Side-chain replacements in a nanobody designed against a DUF4926 domain

The target was a DUF4926 domain-containing protein from Nostocales.

Target sequence: MTPNENNNSTPIEKDDLVGLNRDIDENLKEGLVGKVEECDQDGFEVKFPLPGDKDLSAKLPREDIDFLVGTKQLENENKS

Starting nanobody, numbered sequentially along the chain: QVQLVESGGGLVQPGGSLRLSCVDSRSSSRLGNYNWYRQAPGKERELVAALLPVGRPTYADSVKGRFTISRDNAKNTVYLQMRDLKPEDTAVYYCNLIDYITMRASPWGQGTQVTVSS

In silico complex, binder last:
Amino acid sequence: MTPNENNNSTPIEKDDLVGLNRDIDENLKEGLVGKVEECDQDGFEVKFPLPGDKDLSAKLPREDIDFLVGTKQLENENKS
Amino acid sequence: QVQLVESGGGLVQPGGSLRLSCVDSRSSSRLGNYNWYRQAPGKERELVAALLPVGRPTYADSVKGRFTISRDNAKNTVYLQMRDLKPEDTAVYYCNLIDYITMRASPWGQGTQVTVSS
């Protein structure tokens, strides 16, 4: 049973899409969407692709991010 | 080859409304988010609104409650509805698409000028 997969209590895994739920600094603002590159006990390494040559990466604790889309859902959406 | 084209800007008085359009000529990516950015003279381009793959919008604090992002898939068009416009909203507005399968962003277009002046 996986009743928590569809909300913010869902475990966040590598390659999931997440959103910032608050401002972190001048470059990382609430609402920015990124992809999880790594997970460990200290948090999540998230890559935020931006236009041009500016990619941002940050190590973020779970409380700063919300689960948005899992990798399996992304693959299914691409195939539709 | 991928080109997003912005339109709908103009000159408007404070408190007025405009609806910007962003046409996605490729219509191939459903697994990305569409973003509106703006750039005022002498300032860096900043994120204004984003529409996620699952349809959940996000907004910069300065525009929450006044701007609404939406998409019409039949027209391959993303809109930014702007209400209660203020002089600080004056900027060139740009849209782009970030494809989260490829991790690529579309190149910047020409943008559309919004000028809010009394």
């Amino acid at each position: 049973m996986t009743p928590n997969e569809n909300n913010n209590s869902t475990p966040i895994e590598k390659d999931d899409l997440v959103g910032l739920n608050r401002d972190i600094d001048e470059n990382l603002k609430e609402g920015l969407v990124g992809k999880v590159e790594e997970c460990d006990q200290d948090g999540f390494e998230v890559k935020f692709p931006l236009p041009g040559d500016k990619d941002l990466s940050a190590k973020l604790p779970r409380e700063d991010i919300d689960f948005l889309v899992g990798t399996k859902q992304l693959e299914n959406e691409n195939k539709s | 080859q991928v080109q997003l084209v912005e339109s709908g800007g103009g000159l408007v008085q404070p408190g007025g409304s405009l609806r910007l359009s962003c046409v996605d000529s490729r219509s191939s990516s459903r697994l990305g988010n569409y973003n509106w950015y703006r750039q005022a003279p002498g300032k860096e381009r900043e994120l204004v609104a984003a529409l996620l793959p699952v349809g959940r919008p996000t907004y910069a604090d300065s525009v929450k409650g006044r701007f609404t992002i939406s998409r019409d898939n039949a027209k391959n068009t993303v809109y930014l509805q702007m209400r209660d416009l203020k002089p600080e909203d004056t900027a060139v507005y740009y849209c782009n698409l970030i494809d989260y399968i490829t991790m690529r962003a579309s190149p910047w277009g020409q943008g559309t000028q919004v000028t809010v002046s009394s």

All structures and binding outcomes reported here came from a model, and none was measured.

Mutant 1 carried p.Ile101Leu in CDR3 of the starting nanobody, which had no reliable docking position and thus no assignable contacts. It was predicted to bind about as well as the start and was not retained. Exchanging these hydrophobic isomers left the pose unresolved.

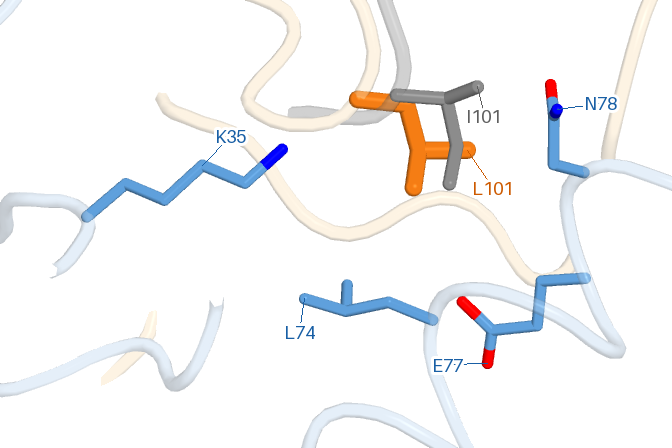
Binder p.Ile101Leu with target Lys35, Leu74, Glu77 and Asn78; close-ups show the old side chain in gray, the new one in orange and target residues in blue. Each close-up shows one of several predicted models, with close polar atoms joined by dashes; the description keeps to bonds found in a majority of the models.

Mutant 2 introduced p.Val54Ile in CDR2, where the valine likewise had no defined partner. The modelled binder was likely on par with the incumbent, still the starting design, and was set aside. The added methylene brought no dependable pose.

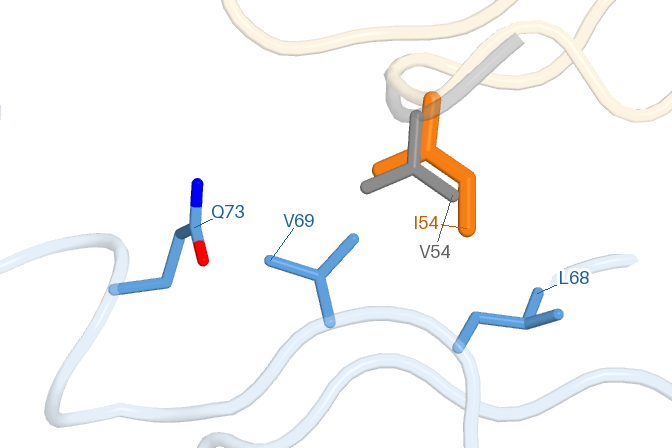
Binder p.Val54Ile with target Leu68, Val69 and Gln73.

Mutant 3 made the CDR3 replacement p.Met103Phe, again with no established contacts beforehand. It was expected to keep roughly the incumbent's affinity, and methionine stayed. The ring lay against target Leu17, Gly34, Lys35 and Pro49, but this packing yielded no clear advantage.

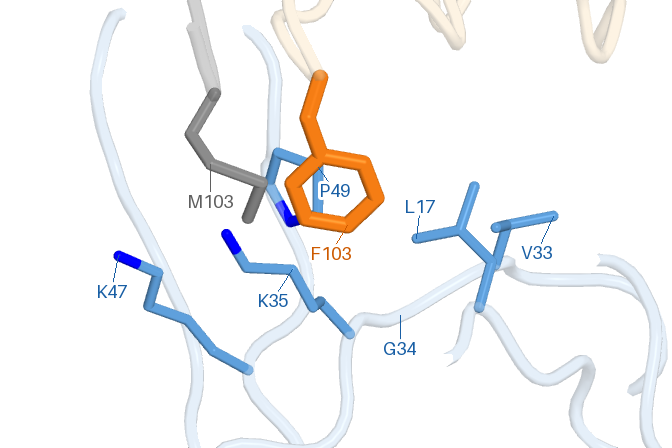
Binder p.Met103Phe with target Leu17, Val33, Gly34, Lys35, Lys47 and Pro49.

Mutant 4 combined p.Thr58Ser in CDR2 with p.Ile101Asp in CDR3; neither original residue had known partners. Computed affinity was higher, and this mutant became the incumbent. Neither new residue touched the target consistently, so contacts did not explain the gain, and this comparison could not apportion it.

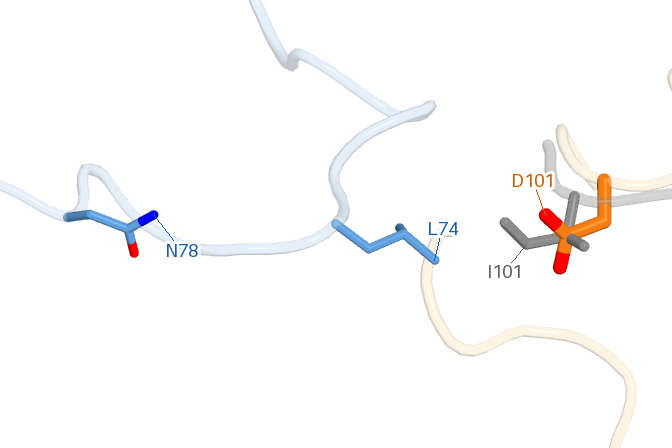
Binder p.Ile101Asp with target Leu74 and Asn78.

Mutant 5 applied p.Ser58Thr, reverting a serine that lacked a stable target contact while keeping Asp101. It was predicted to bind far worse and was dropped. The pose became uncertain again. Asp101 alone was apparently insufficient, and Ser58 mattered in this background for reasons the contacts did not reveal.

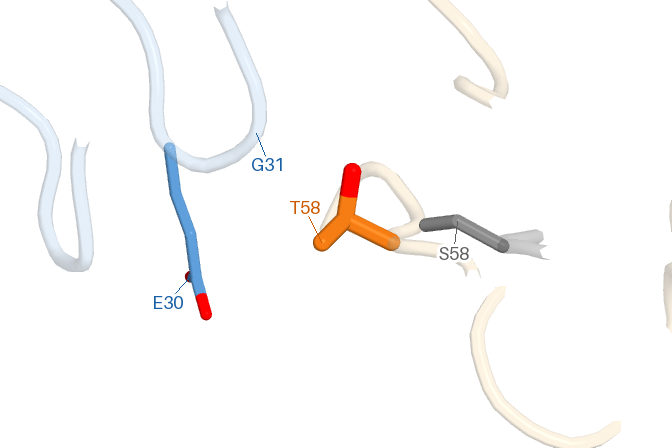
Binder p.Ser58Thr with target Glu30 and Gly31.

Mutant 6 paired p.Leu52Val with p.Ser58Thr, both in CDR2. Leu52 had grazed target Val33, and Ser58 had no lasting partner. The modelled binder was likely looser than the incumbent and was discarded. It had no reliable pose. Because the threonine was already unfavorable by itself, the loss could not be assigned to the valine.

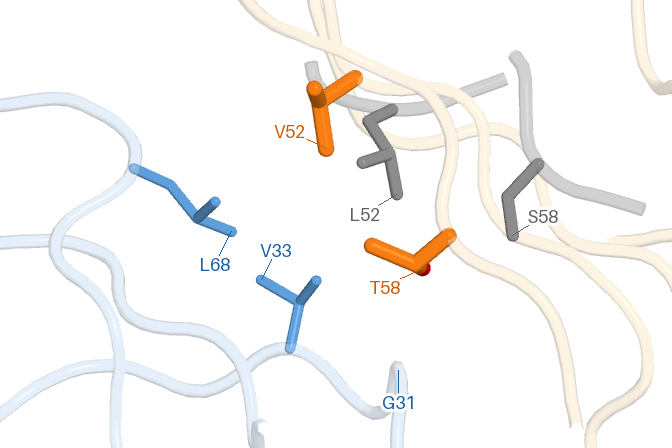
Binder p.Leu52Val and p.Ser58Thr with target Gly31, Val33 and Leu68.

Mutant 7 introduced p.Leu31Phe in CDR1, where leucine had rested on Thr71 and Leu74 in a helical part of the target. It was expected to lose affinity, and leucine was kept. Phenylalanine reached only Leu74, suggesting that a flat ring fitted this surface less well than a branched aliphatic chain.

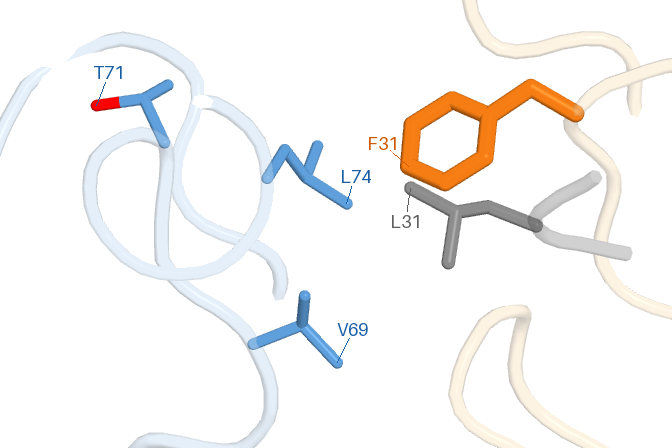
Binder p.Leu31Phe with target Val69, Thr71 and Leu74.

Mutant 8 carried p.Asn33Phe in CDR1, replacing an asparagine that only brushed target Val33. Computed affinity was higher, making this the incumbent. The ring packed against Leu17 and Val33 on the target's strands, probably covering a nonpolar patch that suited an amide poorly. The pose shifted, bringing binder Leu52, Pro53 and Val54 against target Val69, Leu74 and Gln73, respectively. Binder Tyr100 gave up its packing against target Val33 and Pro49 and its hydrogen bond to the Val33 backbone.

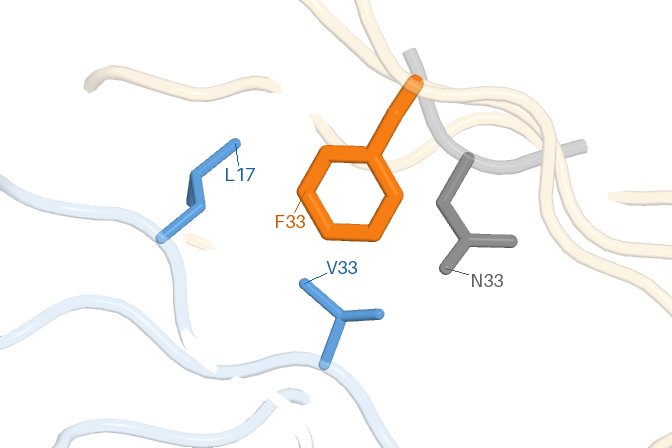
Binder p.Asn33Phe with target Leu17 and Val33.

Mutant 9 made the CDR3 replacement p.Tyr100Trp. The tyrosine had hydrogen-bonded to the backbone of target Asp15 and packed against Leu17, Lys35 and Leu74, while its own backbone bonded to Lys35. The mutant was predicted to bind far worse and was rejected. No dependable pose remained. Tryptophan lacks the hydroxyl and is bulkier, and either difference could have disrupted this site.

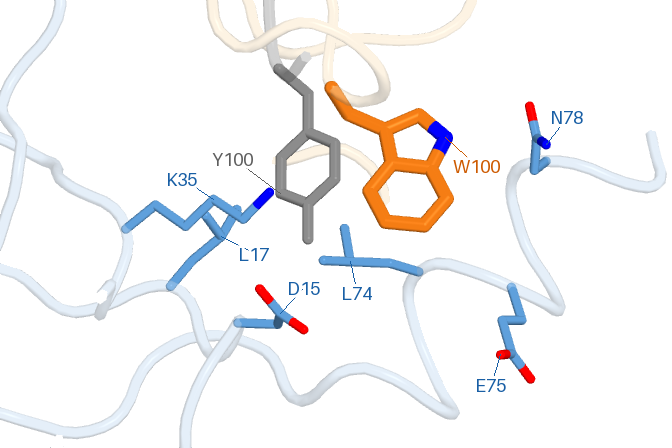
Binder p.Tyr100Trp with target Asp15, Leu17, Lys35, Leu74, Glu75 and Asn78.

Mutant 10 introduced p.Ile98Arg in CDR3, where isoleucine had lain against target Pro49. The modelled binder was likely much looser than the incumbent, so isoleucine stayed. Arginine still met Pro49 and formed a salt bridge with target Asp55, but in a different pose. The ion pair apparently did not compensate for disturbing a compact hydrophobic contact.

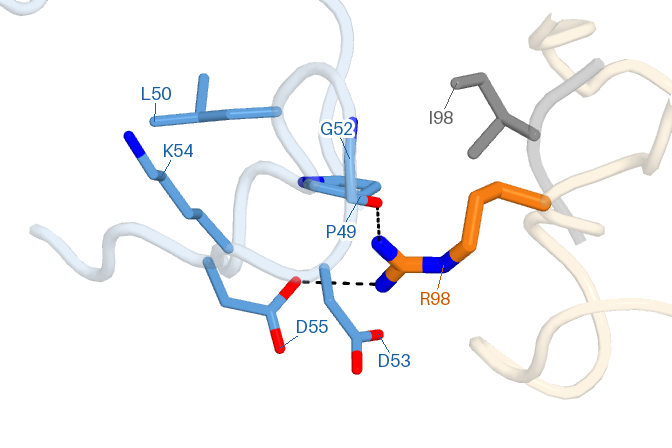
Binder p.Ile98Arg with target Pro49, Leu50, Gly52, Asp53, Lys54 and Asp55.

Mutant 11 carried p.Leu52His, at a CDR2 leucine now nestled against target Val33, Leu68 and Val69. It was expected to lose much affinity and was not retained. The model could no longer place the binder reliably, plausibly because a polar imidazole was a poor partner for these aliphatic side chains.

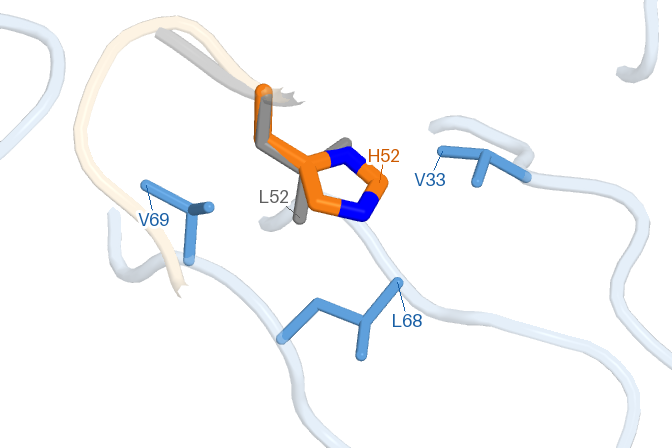
Binder p.Leu52His, laid onto the earlier design's pose, with target Val33, Leu68 and Val69.

Mutant 12 applied p.Ser58Thr to the Phe33-containing incumbent, in which the serine still made no persistent target contact. Computed affinity was higher, and the replacement was carried forward. Threonine touched target Gly31 only lightly, too little to explain the gain. The contrast with mutant 5 suggested that the preference here depended on Phe33 and the accompanying shift in pose.

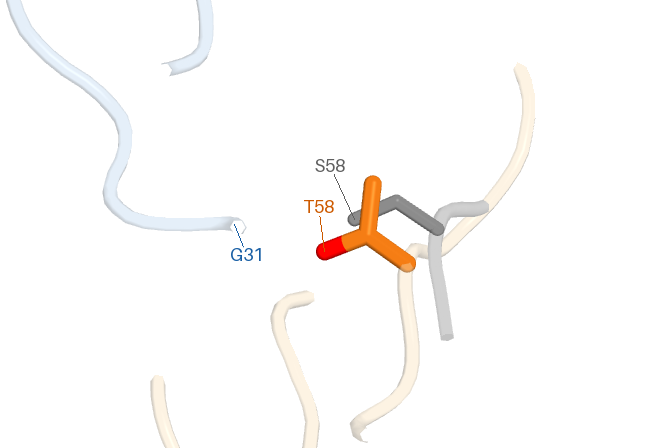
Binder p.Ser58Thr with target Gly31.

Mutant 13 introduced p.Leu52Val, shortening the side chain that packed against target Val33, Leu68 and Val69. It was predicted to bind better and became the incumbent. Valine kept Val33 and Val69 but not Leu68, and binder Pro53 left target Leu17. In exchange, binder Thr58 hydrogen-bonded to the target's Gly31 backbone, and framework Tyr37 and Leu47 met target Pro51 and Leu32, respectively. The smaller hydrophobe probably let the surrounding surface settle closer.

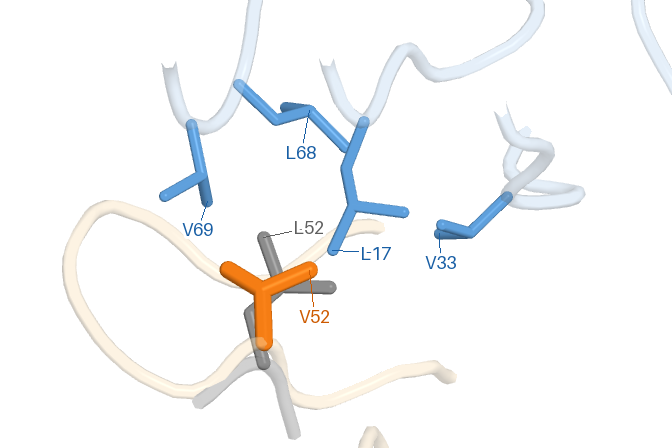
Binder p.Leu52Val with target Leu17, Val33, Leu68 and Val69.

Mutant 14 made the replacement p.Val52Asn, where valine had contacted target Val33 and Val69. The modelled binder was likely far looser than the incumbent and was discarded. It docked differently, with asparagine just grazing target Gly31. Since asparagine is close to valine in size, polarity was the probable cause, consistent with the histidine result.

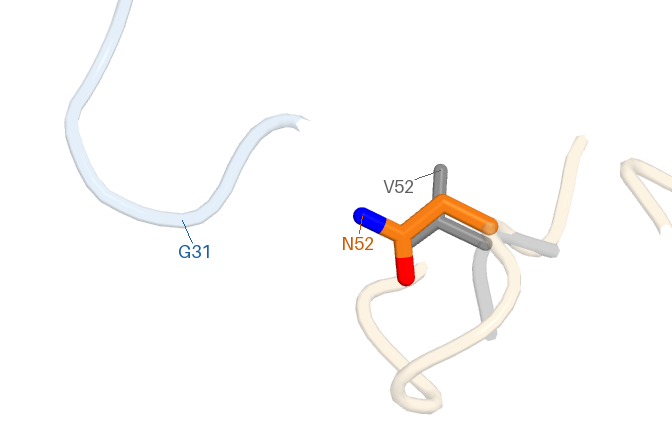
Binder p.Val52Asn with target Gly31, the old binder laid onto the new pose.

Mutant 15 carried p.Ala50Lys in CDR2, at an alanine in marginal contact with target Gly31 and Val33. It was expected to lose much affinity, and alanine was kept. Lysine made the same faint contacts, but the pose shifted, and the Tyr37, Leu47 and Thr58 interactions gained in mutant 13 disappeared. The long, charged chain probably obstructed that close approach.

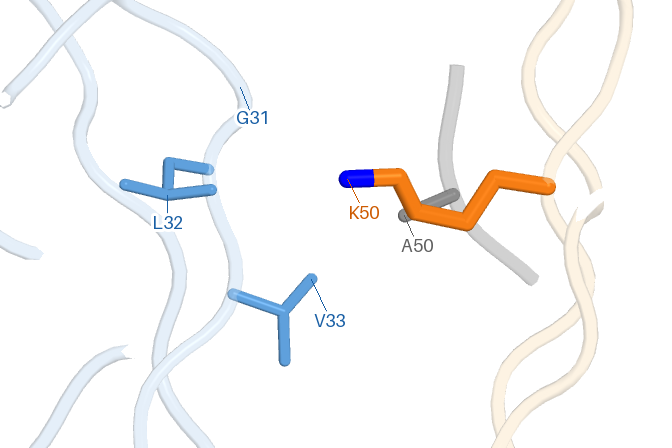
Binder p.Ala50Lys with target Gly31, Leu32 and Val33.

Mutant 16 applied p.Tyr100Trp to the current incumbent, whose tyrosine retained its hydrogen bonds to target Asp15 and Lys35 and its packing against Leu17, Lys35 and Leu74. Computed affinity was far lower, and tyrosine stayed. As in mutant 9, the pose became uncertain, suggesting that the site needed tyrosine's shape or hydroxyl in both backgrounds.

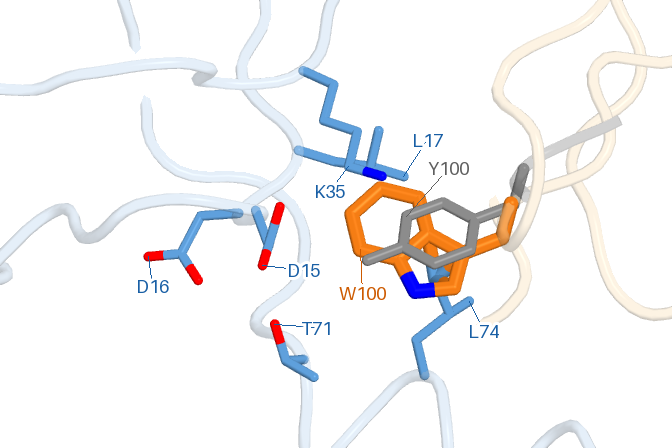
Binder p.Tyr100Trp with target Asp15, Asp16, Leu17, Lys35, Thr71 and Leu74.

The best design overall was mutant 13, which had a confidently modelled interface and was predicted to bind far better than the start. It differed by p.Asn33Phe, p.Leu52Val and p.Ile101Asp, position 58 having returned to threonine.

Final nanobody: QVQLVESGGGLVQPGGSLRLSCVDSRSSSRLGFYNWYRQAPGKERELVAALVPVGRPTYADSVKGRFTISRDNAKNTVYLQMRDLKPEDTAVYYCNLIDYDTMRASPWGQGTQVTVSS

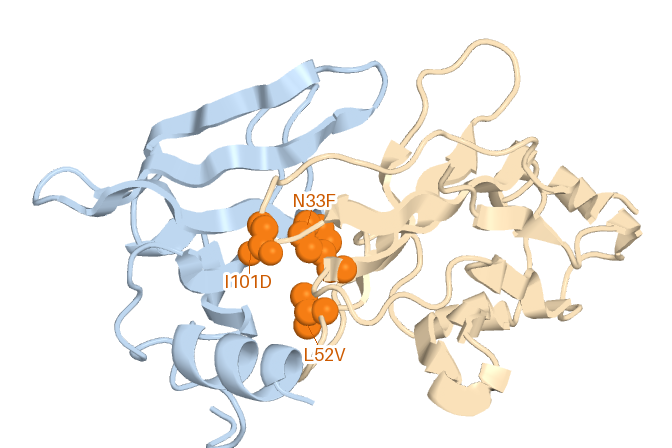
The whole final complex, with the target in pale blue, the binder in pale orange and side chains that differ from the start as orange spheres.

The predictions favored close, largely hydrophobic coverage of the target's strands. Binder position 33 preferred phenylalanine to asparagine, covering target Leu17, Val33 and Pro49. Position 52 needed an aliphatic residue, preferably valine, against target Val33 and Val69. Position 100 favored tyrosine, which combined packing with a hydrogen bond to the target's Asp15 backbone. Binder Ile98 suited target Pro49, Leu31 suited the helix around target Leu74, and a small Ala50 appeared to leave room for close contact. Threonine at binder position 58, bonded to the target's Gly31 backbone, was favored only once Phe33 was present. Asp101 was retained without an evident interface role.

Binder Met103 added packing around target Gly34, Lys35, Lys47 and Pro49. The framework also contributed, although it was never varied: Tyr37, Arg45 and Trp108 packed against target Pro51, Leu47 lay on target Gly31 and Leu32, and Lys64 formed a salt bridge with target Glu30, close to the like-charged binder Asp61.

The predictions disfavored polar side chains at binder position 52, long cationic ones at 50 and 98, and larger rings in place of Leu31 or Tyr100. Preserving the close fit of the whole face appeared to matter more than adding an isolated salt bridge.